Side-chain swaps in a minibinder against the thioesterase YigI

An arginine on the target's first helix marked one end of the site, which ran past an acidic strand to a loop near the C-terminus. The target was the medium/long-chain acyl-CoA thioesterase YigI from Bacillales, and the binder was a four-helix protein of 86 residues. All structures and binding changes were computed, not measured.

Target sequence: MAIDRAALLKLLNSPRYHQFLDLELEELGEDSIKLRLPFKEDFLGDEAGTYIHGGIIASLIDIAGDFALITSFGRGLPTIDLRIDYLRPALKEDLIASAVVVKKGRTLGISDITITNEAGQKIAIGRGLYSTAAPKGNH

Starting binder: SREERIQKVLKKMSITEKKMVDLRKKTGLAKYYDRLDDDGPAGIAAVAAANALMKTPENQALMAQIRKLRAFLRSLKAILYELRRQ

The two are predicted to dock like this:
């Protein structure tokens, strides 16, 4: 593994946006990661306060997919594309993101991501494409 | 040094998160995370079983411990953020 758990936690908790999300690291594998998003009222996206905003779910997918690849590359990877299928409304509950690396290319990394609730229902699935190109002076 | 303090906090955060995961494993809910999602009678029953399991007195006690660890984890994150600002 190119990055240890402490180093990954440092990266995971560095961006202000990730501090807002307050993510918890549950599992870290060689080419996989499991993150938990603790529910916050600030995540609600509807006027009635019933459902977590789809943008929050998209953020969780994006971060989980990126961080599954970071274990091999040791640095943040810019997102190229993100495809999401929303399967069920997310209620006031924690969400679990499981990401698995599909491809570690010289210029392209791909992760598959599944979001579940605590009852095991699938909330969303996604695929993230990230740049793995080694940019000069961009470290 | 500041970097040594940052590394100690990160290690404590890691330990705390691992303990929370271990407690969640004791709930018996993990088997529901890897099941094929199914809207038929079997899937409905699995969701109901998972929800009922979450509400047992044993799991409510485990969840209370997890909530205390989450609060501690948040306090560690606050320390981390302050150390990085310096």
């Amino acid at each position: 593994m190119a990055i240890d758990r402490a180093a990954l936690l440092k990266l995971l908790n560095s961006p202000r946006y990730h501090q807002f999300l307050d993510l918890e690291l549950e599992e870290l594998g060689e080419d996989s990661i499991k993150l938990r998003l603790p529910f916050k009222e600030d995540f609600l996206g509807d006027e009635a306060g019933t459902y977590i905003h789809g943008g929050i779910i998209a953020s969780l997918i994006d971060i989980a997919g990126d961080f599954a690849l970071i274990t091999s590359f040791g640095r943040g990877l810019p997102t190229i594309d993100l495809r999401i299928d929303y399967l069920r409304p997310a209620l006031k509950e924690d969400l679990i993101a499981s990401a698995v690396v599909v491809k570690k290319g010289r210029t392209l990394g791909i992760s598959d991501i599944t979001i579940t609730n605590e009852a095991g229902q699938k909330i969303a699935i996604g695929r993230g494409l990230y740049s793995t190109a080694a940019p000069k002076g961009n470290h | 040094s500041r970097e040594e303090r940052i590394q100690k906090v990160l290690k404590k955060m890691s330990i705390t998160e691992k303990k929370m995961v271990d407690l969640r494993k004791k709930t018996g809910l993990a088997k529901y995370y890897d099941r094929l999602d199914d809207d038929g009678p079997a899937g409905i029953a699995a969701v109901a079983a998972a929800n009922a399991l979450m509400k047992t007195p044993e799991n409510q006690a485990l969840m209370a411990q997890i909530r205390k660890l989450r609060a501690f984890l948040r306090s560690l994150k606050a320390i981390l953020y302050e150390l990085r600002r310096q």

At the start, binder helix 1 lay against target Arg5, Lys10 and Glu26. Helices 2 and 3 met the target's Glu118–Lys122 loop, and helix 4 offered basic side chains to target Asp22, Glu24 and Asp94. Each round made swaps in the incumbent, the best design so far.

1. Judged against the starting design, the R35K+D37S+R70L+L73K variant's predicted hold on the target was far looser. It could not be placed reliably. Binder Asp37 had formed a salt bridge with target Arg88, and binder Arg70 had paired with target Glu24 and Asp94. Binder Arg35 had hydrogen-bonded to the backbone of target Ala119, and binder Leu73 had rested on target Glu24. Removing the charges at 37 and 70 was a plausible cause, though no swap was isolated.

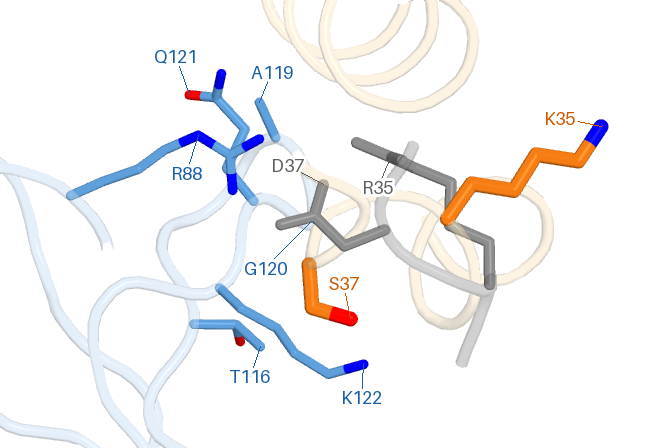
D37S and R35K overlaid on the earlier pose near target Arg88, Ala119 and Lys122, with old side chains gray, new ones orange and target residues blue. In every panel, a dashed line is a polar contact in that particular model; only those that persist from model to model count as bonds in the text.

2. The L80G swap seemed to hurt predicted binding badly. Leu80, in binder helix 4, had only grazed target Asn13. Glycine made no lasting contact, and the binder took a different pose. So small a contact hardly explained the loss, but glycine's flexibility may have destabilized the helix.

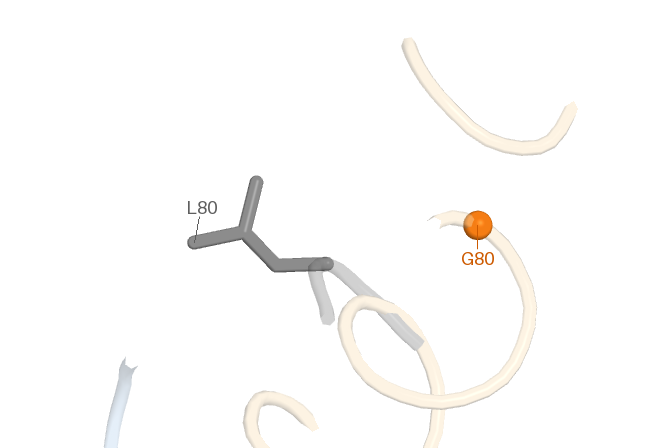
L80G, with the old binder overlaid on the new pose and no target residue near enough to draw.

3. Y33N gave what was likely, by prediction, a better binder, and it became the incumbent. Tyr33 in binder helix 2 had leaned on target Glu118, whereas asparagine only brushed target Asn117, Glu118 and Gly120. Elsewhere, binder Tyr81 gained a hydrogen bond to target Asn13. A small polar side chain perhaps fitted beside this loop more easily than an aromatic ring.

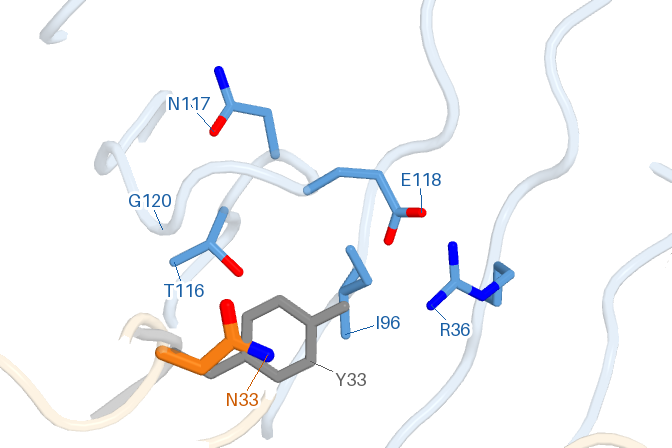
Y33N beside target Asn117, Glu118 and Gly120.

4. K18E+L36A+A50Y+R84L was evaluated for its effect on binding, and the computed call was favorable, so all four swaps were kept. Binder Glu18 turned a like-charge encounter with target Arg5 into a salt bridge. Binder Tyr50 covered target Glu118 as well as Ala119, while binder Met54 left that loop. Binder Leu84 stayed against target Ser14 without the arginine's hydrogen bonds, and position 36 made no stable contact before or after. Better charge matching and loop coverage were both possible reasons, but the credit could not be divided.

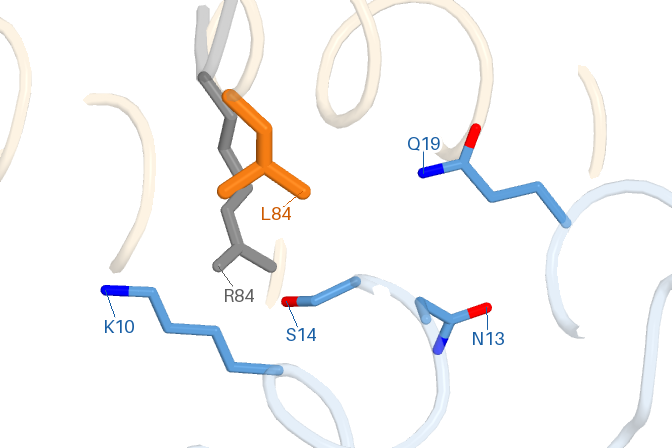
R84L among target Lys10, Asn13, Ser14 and Gln19.

5. Against the incumbent, the Y32F variant's modelled hold was neither firmer nor looser, and it was not kept. Tyr32 in binder helix 2 had skimmed target Glu118, Ala119 and Gly120, and phenylalanine settled on Ala119. Neither the hydroxyl nor the closer packing appeared to matter much.

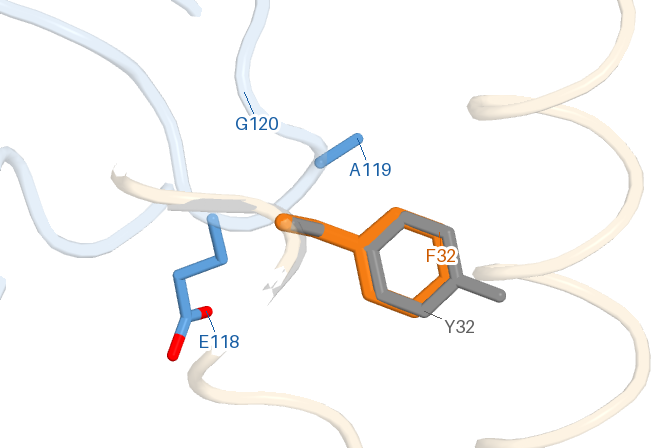
Y32F next to target Glu118, Ala119 and Gly120.

6. The F72Y swap seemed to do nothing to predicted binding, and the incumbent stood. Neither ring at this helix 4 position kept contact with the target, so the added hydroxyl presumably had no partner there.

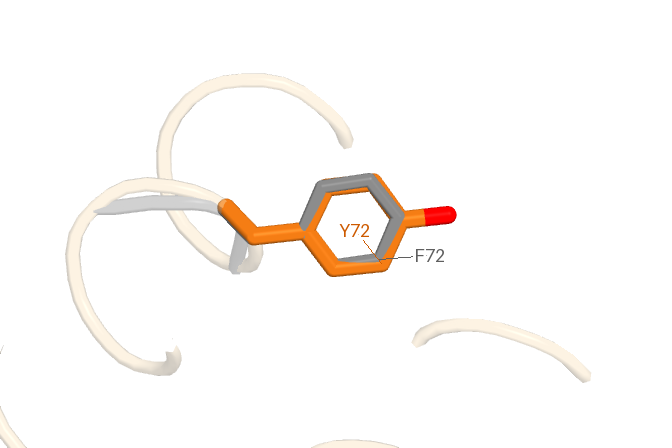
F72Y, with no target residue close enough to show.

7. R24D+N33Q+D37Y+L84D was predicted to make a far poorer binder than the incumbent. Binder Arg24 had paired with target Glu26 and Glu118, but aspartate held nothing. Tyrosine at binder position 37 gave up the salt bridge to target Arg88 and the hydrogen bond to the backbone of target Lys122. Binder Gln33 preserved the bond that Asn33 had by then formed with the target's Glu118 backbone, and binder Asp84 scarcely reached target Ser14. The lost salt bridges were the likeliest cause.

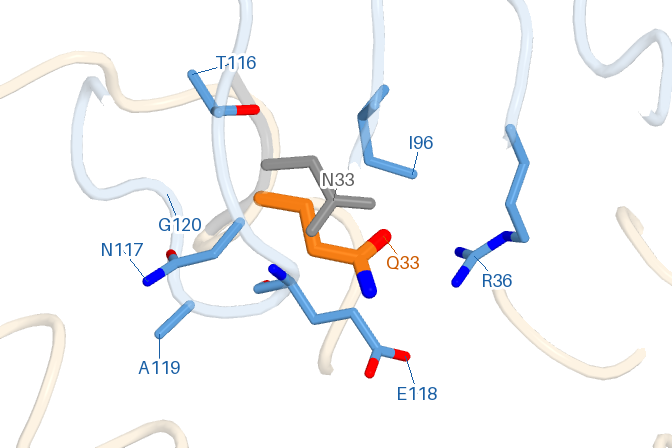
N33Q near target Ile96, Glu118 and Ala119.

8. V9T+K12E+N33S+Y50A drew a neutral call for predicted binding and was set aside. Binder positions 9 and 12 stayed out of the interface. Binder Ser33 lost the hydrogen bond to target Glu118, and binder Ala50 fell short of the loop, while the backbone of binder Asp37 gained a bond to target Arg88. Either the lost contacts were dispensable or other changes offset them.

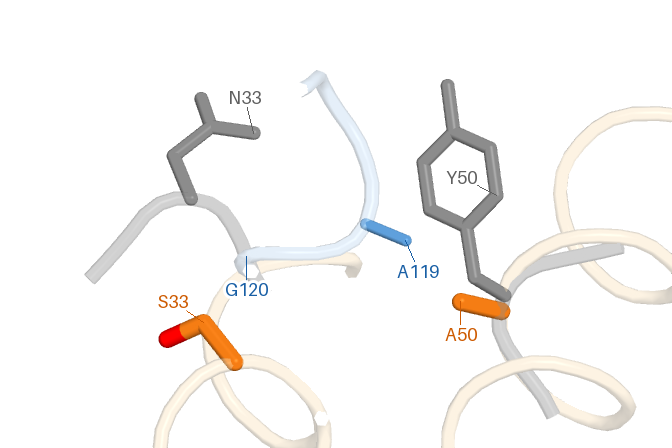
N33S and Y50A near target Ala119 and Gly120, with the old binder overlaid on the new pose.

9. The Y32Q+N33S+R35A+Y50A variant's computed hold roughly matched that of the incumbent, which stayed. Binder Ser33 and Ala35 gave up hydrogen bonds to the target loop's backbone, and binder Gln32 only grazed it. Binder Ala50 still met target Ala119, binder Ala36 reached target Gly120, and the backbone bond from binder Asp37 to target Arg88 appeared again. This loop seemed tolerant of small side chains.

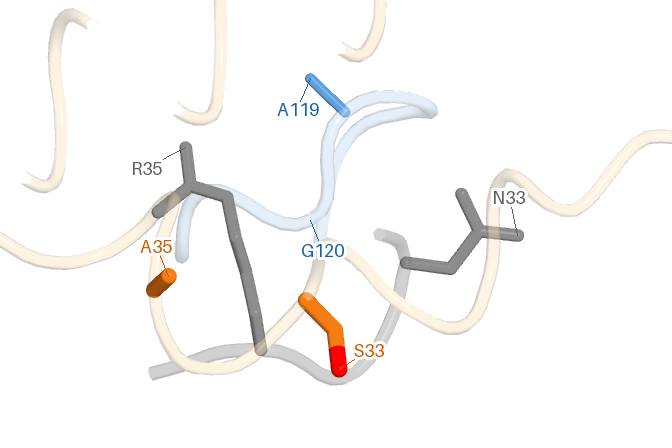
N33S and R35A by target Ala119 and Gly120, with the old binder superposed on the new pose.

10. The D34N+L80E+Y81H+R85V swaps seemed to hurt modelled binding severely. No trustworthy pose emerged, so the new contacts were unknown. Binder Leu80 and Tyr81 had lain against target Asn13 and Gln19, respectively, and binder Asp34 had paired with target Lys34. Removing binder Arg85 from beside the like-charged target Arg16 did not rescue the set. Round 2 made the loss of Leu80 a suspect.

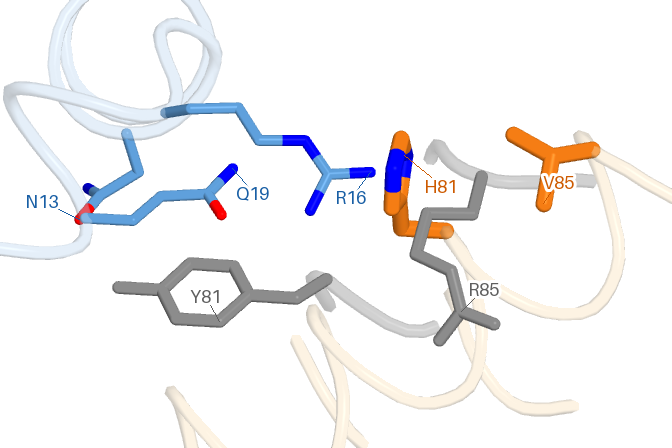
Y81H and R85V overlaid on the earlier pose near target Asn13, Arg16 and Gln19.

11. K31Q+D34E+N51E+M63F was expected to bind better than the incumbent and replaced it. None of the new side chains held the target steadily. Binder Asp34 had paired with target Lys34 but also sat near target Glu27, and glutamate did neither. Nearby, binder Asn33 gained a hydrogen bond to the backbone of target Ala119, binder Ala36 settled on that residue, and the backbone of binder Asp37 bonded to target Arg88. Binder Val47 left the loop. The benefit may have been indirect, through a reseating of helix 2.

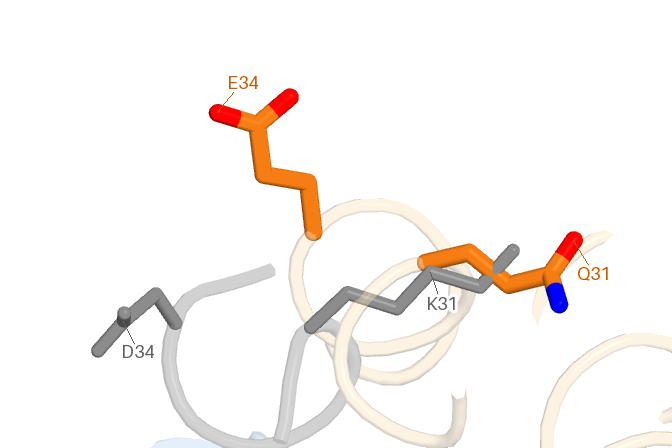
D34E and K31Q, with the old binder overlaid on the new pose and no target residue within drawing range.

12. E3W+I6L+R24Y+D37K was evaluated, and the call on predicted binding was strongly unfavorable. The variant found no dependable placement. In the incumbent, binder Glu3 and Ile6 had engaged target Lys10, binder Arg24 had bridged target Glu26 and Glu118, and binder Asp37 had paired with target Arg88 and Lys122. The swaps removed these complementary charges, and lysine at 37 probably added repulsion.

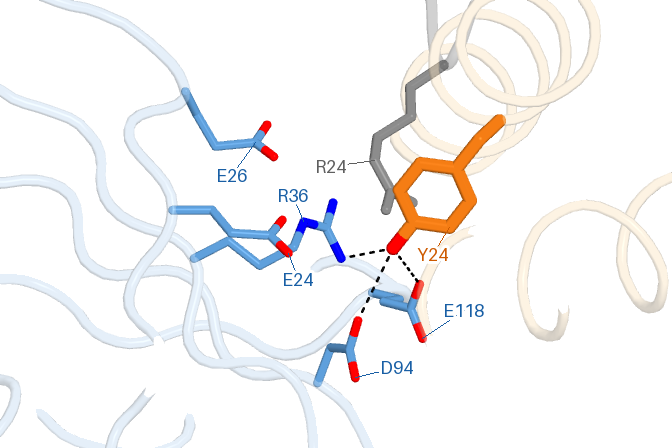
R24Y with target Glu24, Glu26, Arg36 and Glu118.

13. Judged against the incumbent, the M13I+N33Y+I44Q+Y50A variant's predicted hold was looser. Binder Tyr33 touched target Gly120 but lacked asparagine's hydrogen bonds to the backbone of target Glu118 and Ala119. Binder Ala50 also lost a bond to that backbone, while positions 13 and 44 had little or no contact either way. The result agreed with round 3, which had favored asparagine over tyrosine at 33.

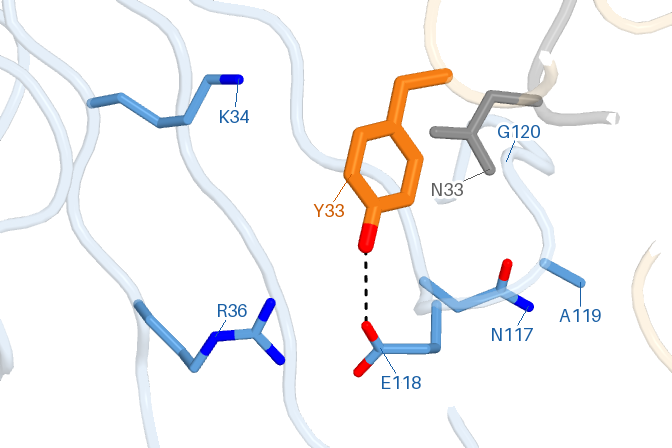
N33Y amid target Arg36, Glu118, Ala119 and Gly120.

14. The S14M+M20R+N33T+Y81S swaps appeared to hurt computed binding greatly. Binder Arg20 added salt bridges to target Glu24 and Glu26, although it approached target Arg36. Binder Thr33 and Ser81 hydrogen-bonded to target Glu118 and Gln19, respectively. However, binder Met14 lost serine's hydrogen bond to target Arg5, binder Glu17 lost its bridge to that arginine, and binder Glu3 and Ile6 let go of target Lys10. A disturbed helix 1, perhaps crowded by methionine, may have outweighed the gains.

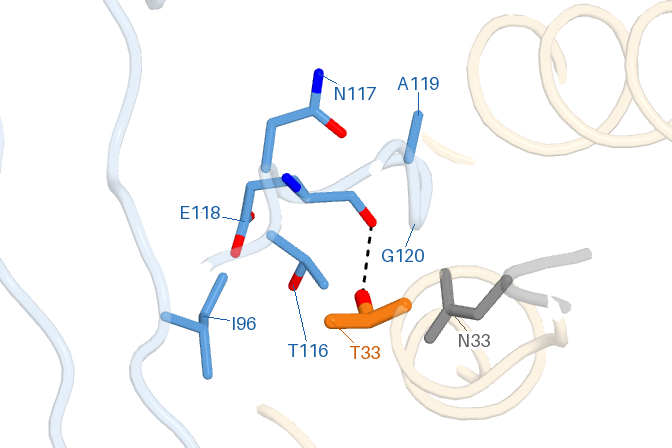
N33T alongside target Ile96, Glu118 and Ala119.

15. E18Q was predicted to be on par with the incumbent, so Glu18 remained. Glutamine lost both the packing and the salt bridge with target Arg5. That bridge apparently contributed little, possibly because binder Glu17 already paired with the same arginine.

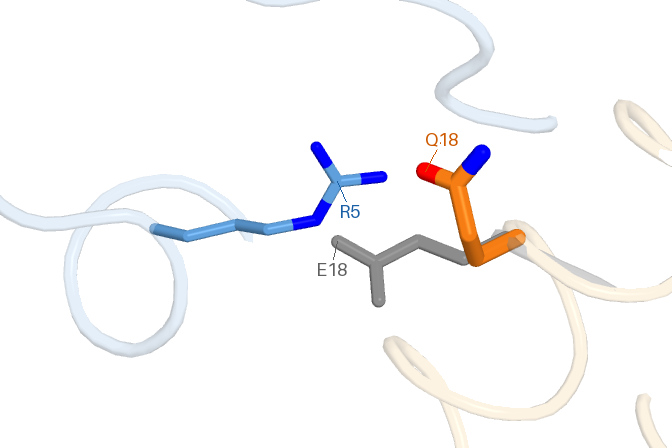
E18Q opposite target Arg5.

16. For K12E+N33Y+Y50A+A78R, the call on modelled binding was unfavorable. Binder positions 12 and 78 made no lasting target contact. Binder Tyr33 lay on target Ala119 and Gly120 without hydrogen bonds, binder Ala50 hardly reached the loop, and binder Asp37 lost its backbone bond to target Arg88. The resemblance to round 13 pointed to the shared swaps.

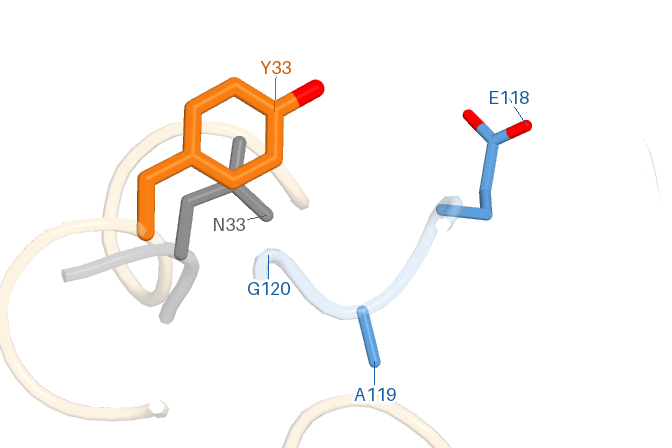
N33Y facing target Glu118, Ala119 and Gly120.

17. The S14D+E18K+N33Y+Y50A variant's expected hold was looser than the incumbent's. Binder Asp14 gained a salt bridge to target Arg5, but binder Glu17 lost its own, and binder Lys18 put a positive charge nearby. Binder Tyr33 and Ala50 again offered the target loop packing without hydrogen bonds. That pair could have explained the decline, leaving the effect of the helix 1 swaps unresolved.

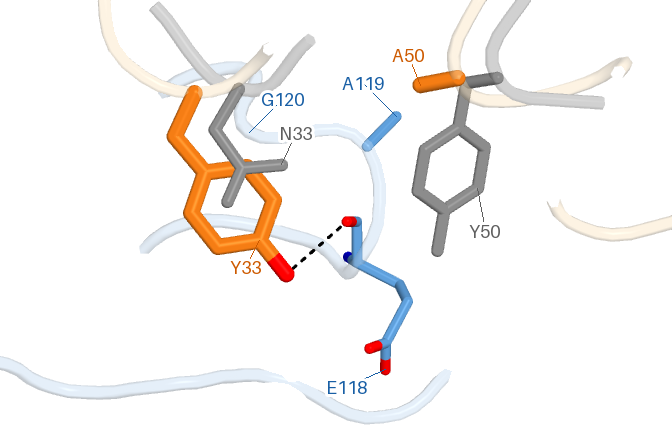
N33Y and Y50A at target Glu118, Ala119 and Gly120.

18. The R24L swap seemed to hurt predicted binding, and Arg24 was retained. Leucine only brushed target Glu26 and Arg36 and could not replace the salt bridges to target Glu26 and Glu118. Binder Arg70 also lost its bridge to target Asp94. This lone swap suggested that the arginine's attraction to the acids outweighed any repulsion from target Arg36.

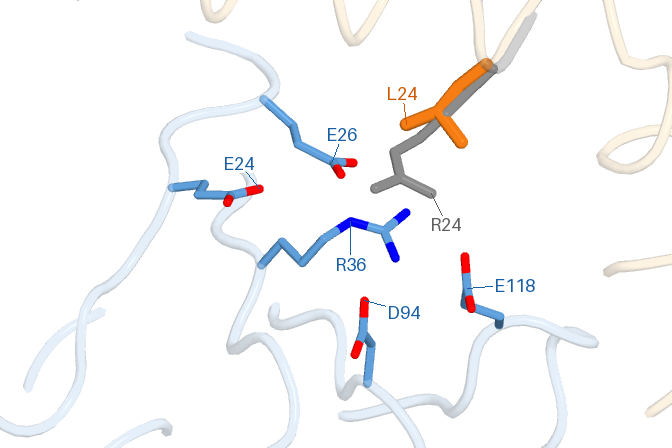
R24L near target Glu26, Arg36, Asp94 and Glu118.

The best design came from round 11 and was predicted to bind far better than the start. It carried K18E+K31Q+Y33N+D34E+L36A+A50Y+N51E+M63F+R84L, and its interface was modelled with confidence.

Final binder: SREERIQKVLKKMSITEEKMVDLRKKTGLAQYNERADDDGPAGIAAVAAYEALMKTPENQALFAQIRKLRAFLRSLKAILYELLRQ

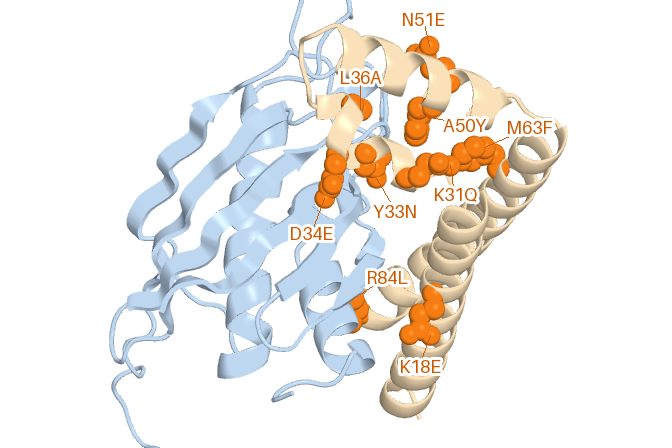
The whole final complex, with the target pale blue, the binder pale orange and side chains that differ from the start as orange spheres.

The predictions favored a binder that matched the target's charges patch by patch. Binder Arg24, facing target Glu26 and Glu118, had the most direct support. Combined swaps also argued for binder Asp37 at target Arg88 and Lys122, binder Arg70 at target Glu24 and Asp94, and binder Glu3 at target Lys10. Around target Arg5, the favored binder kept a small Ser14 and an acidic Glu17, with either glutamate or glutamine at 18.

Beside the target's Glu118–Lys122 loop, the predictions preferred a small polar residue at binder position 33, with asparagine best supported and serine tolerated in combination. Binder Tyr50 covered that loop but was never shown to be essential. In helix 4, they favored keeping Leu80 despite its modest contact. They argued against tyrosine at 33, glycine at 80, and sets of swaps that stripped or reversed the charges at 24, 37 and 70, or that added contacts while disturbing those of helix 1.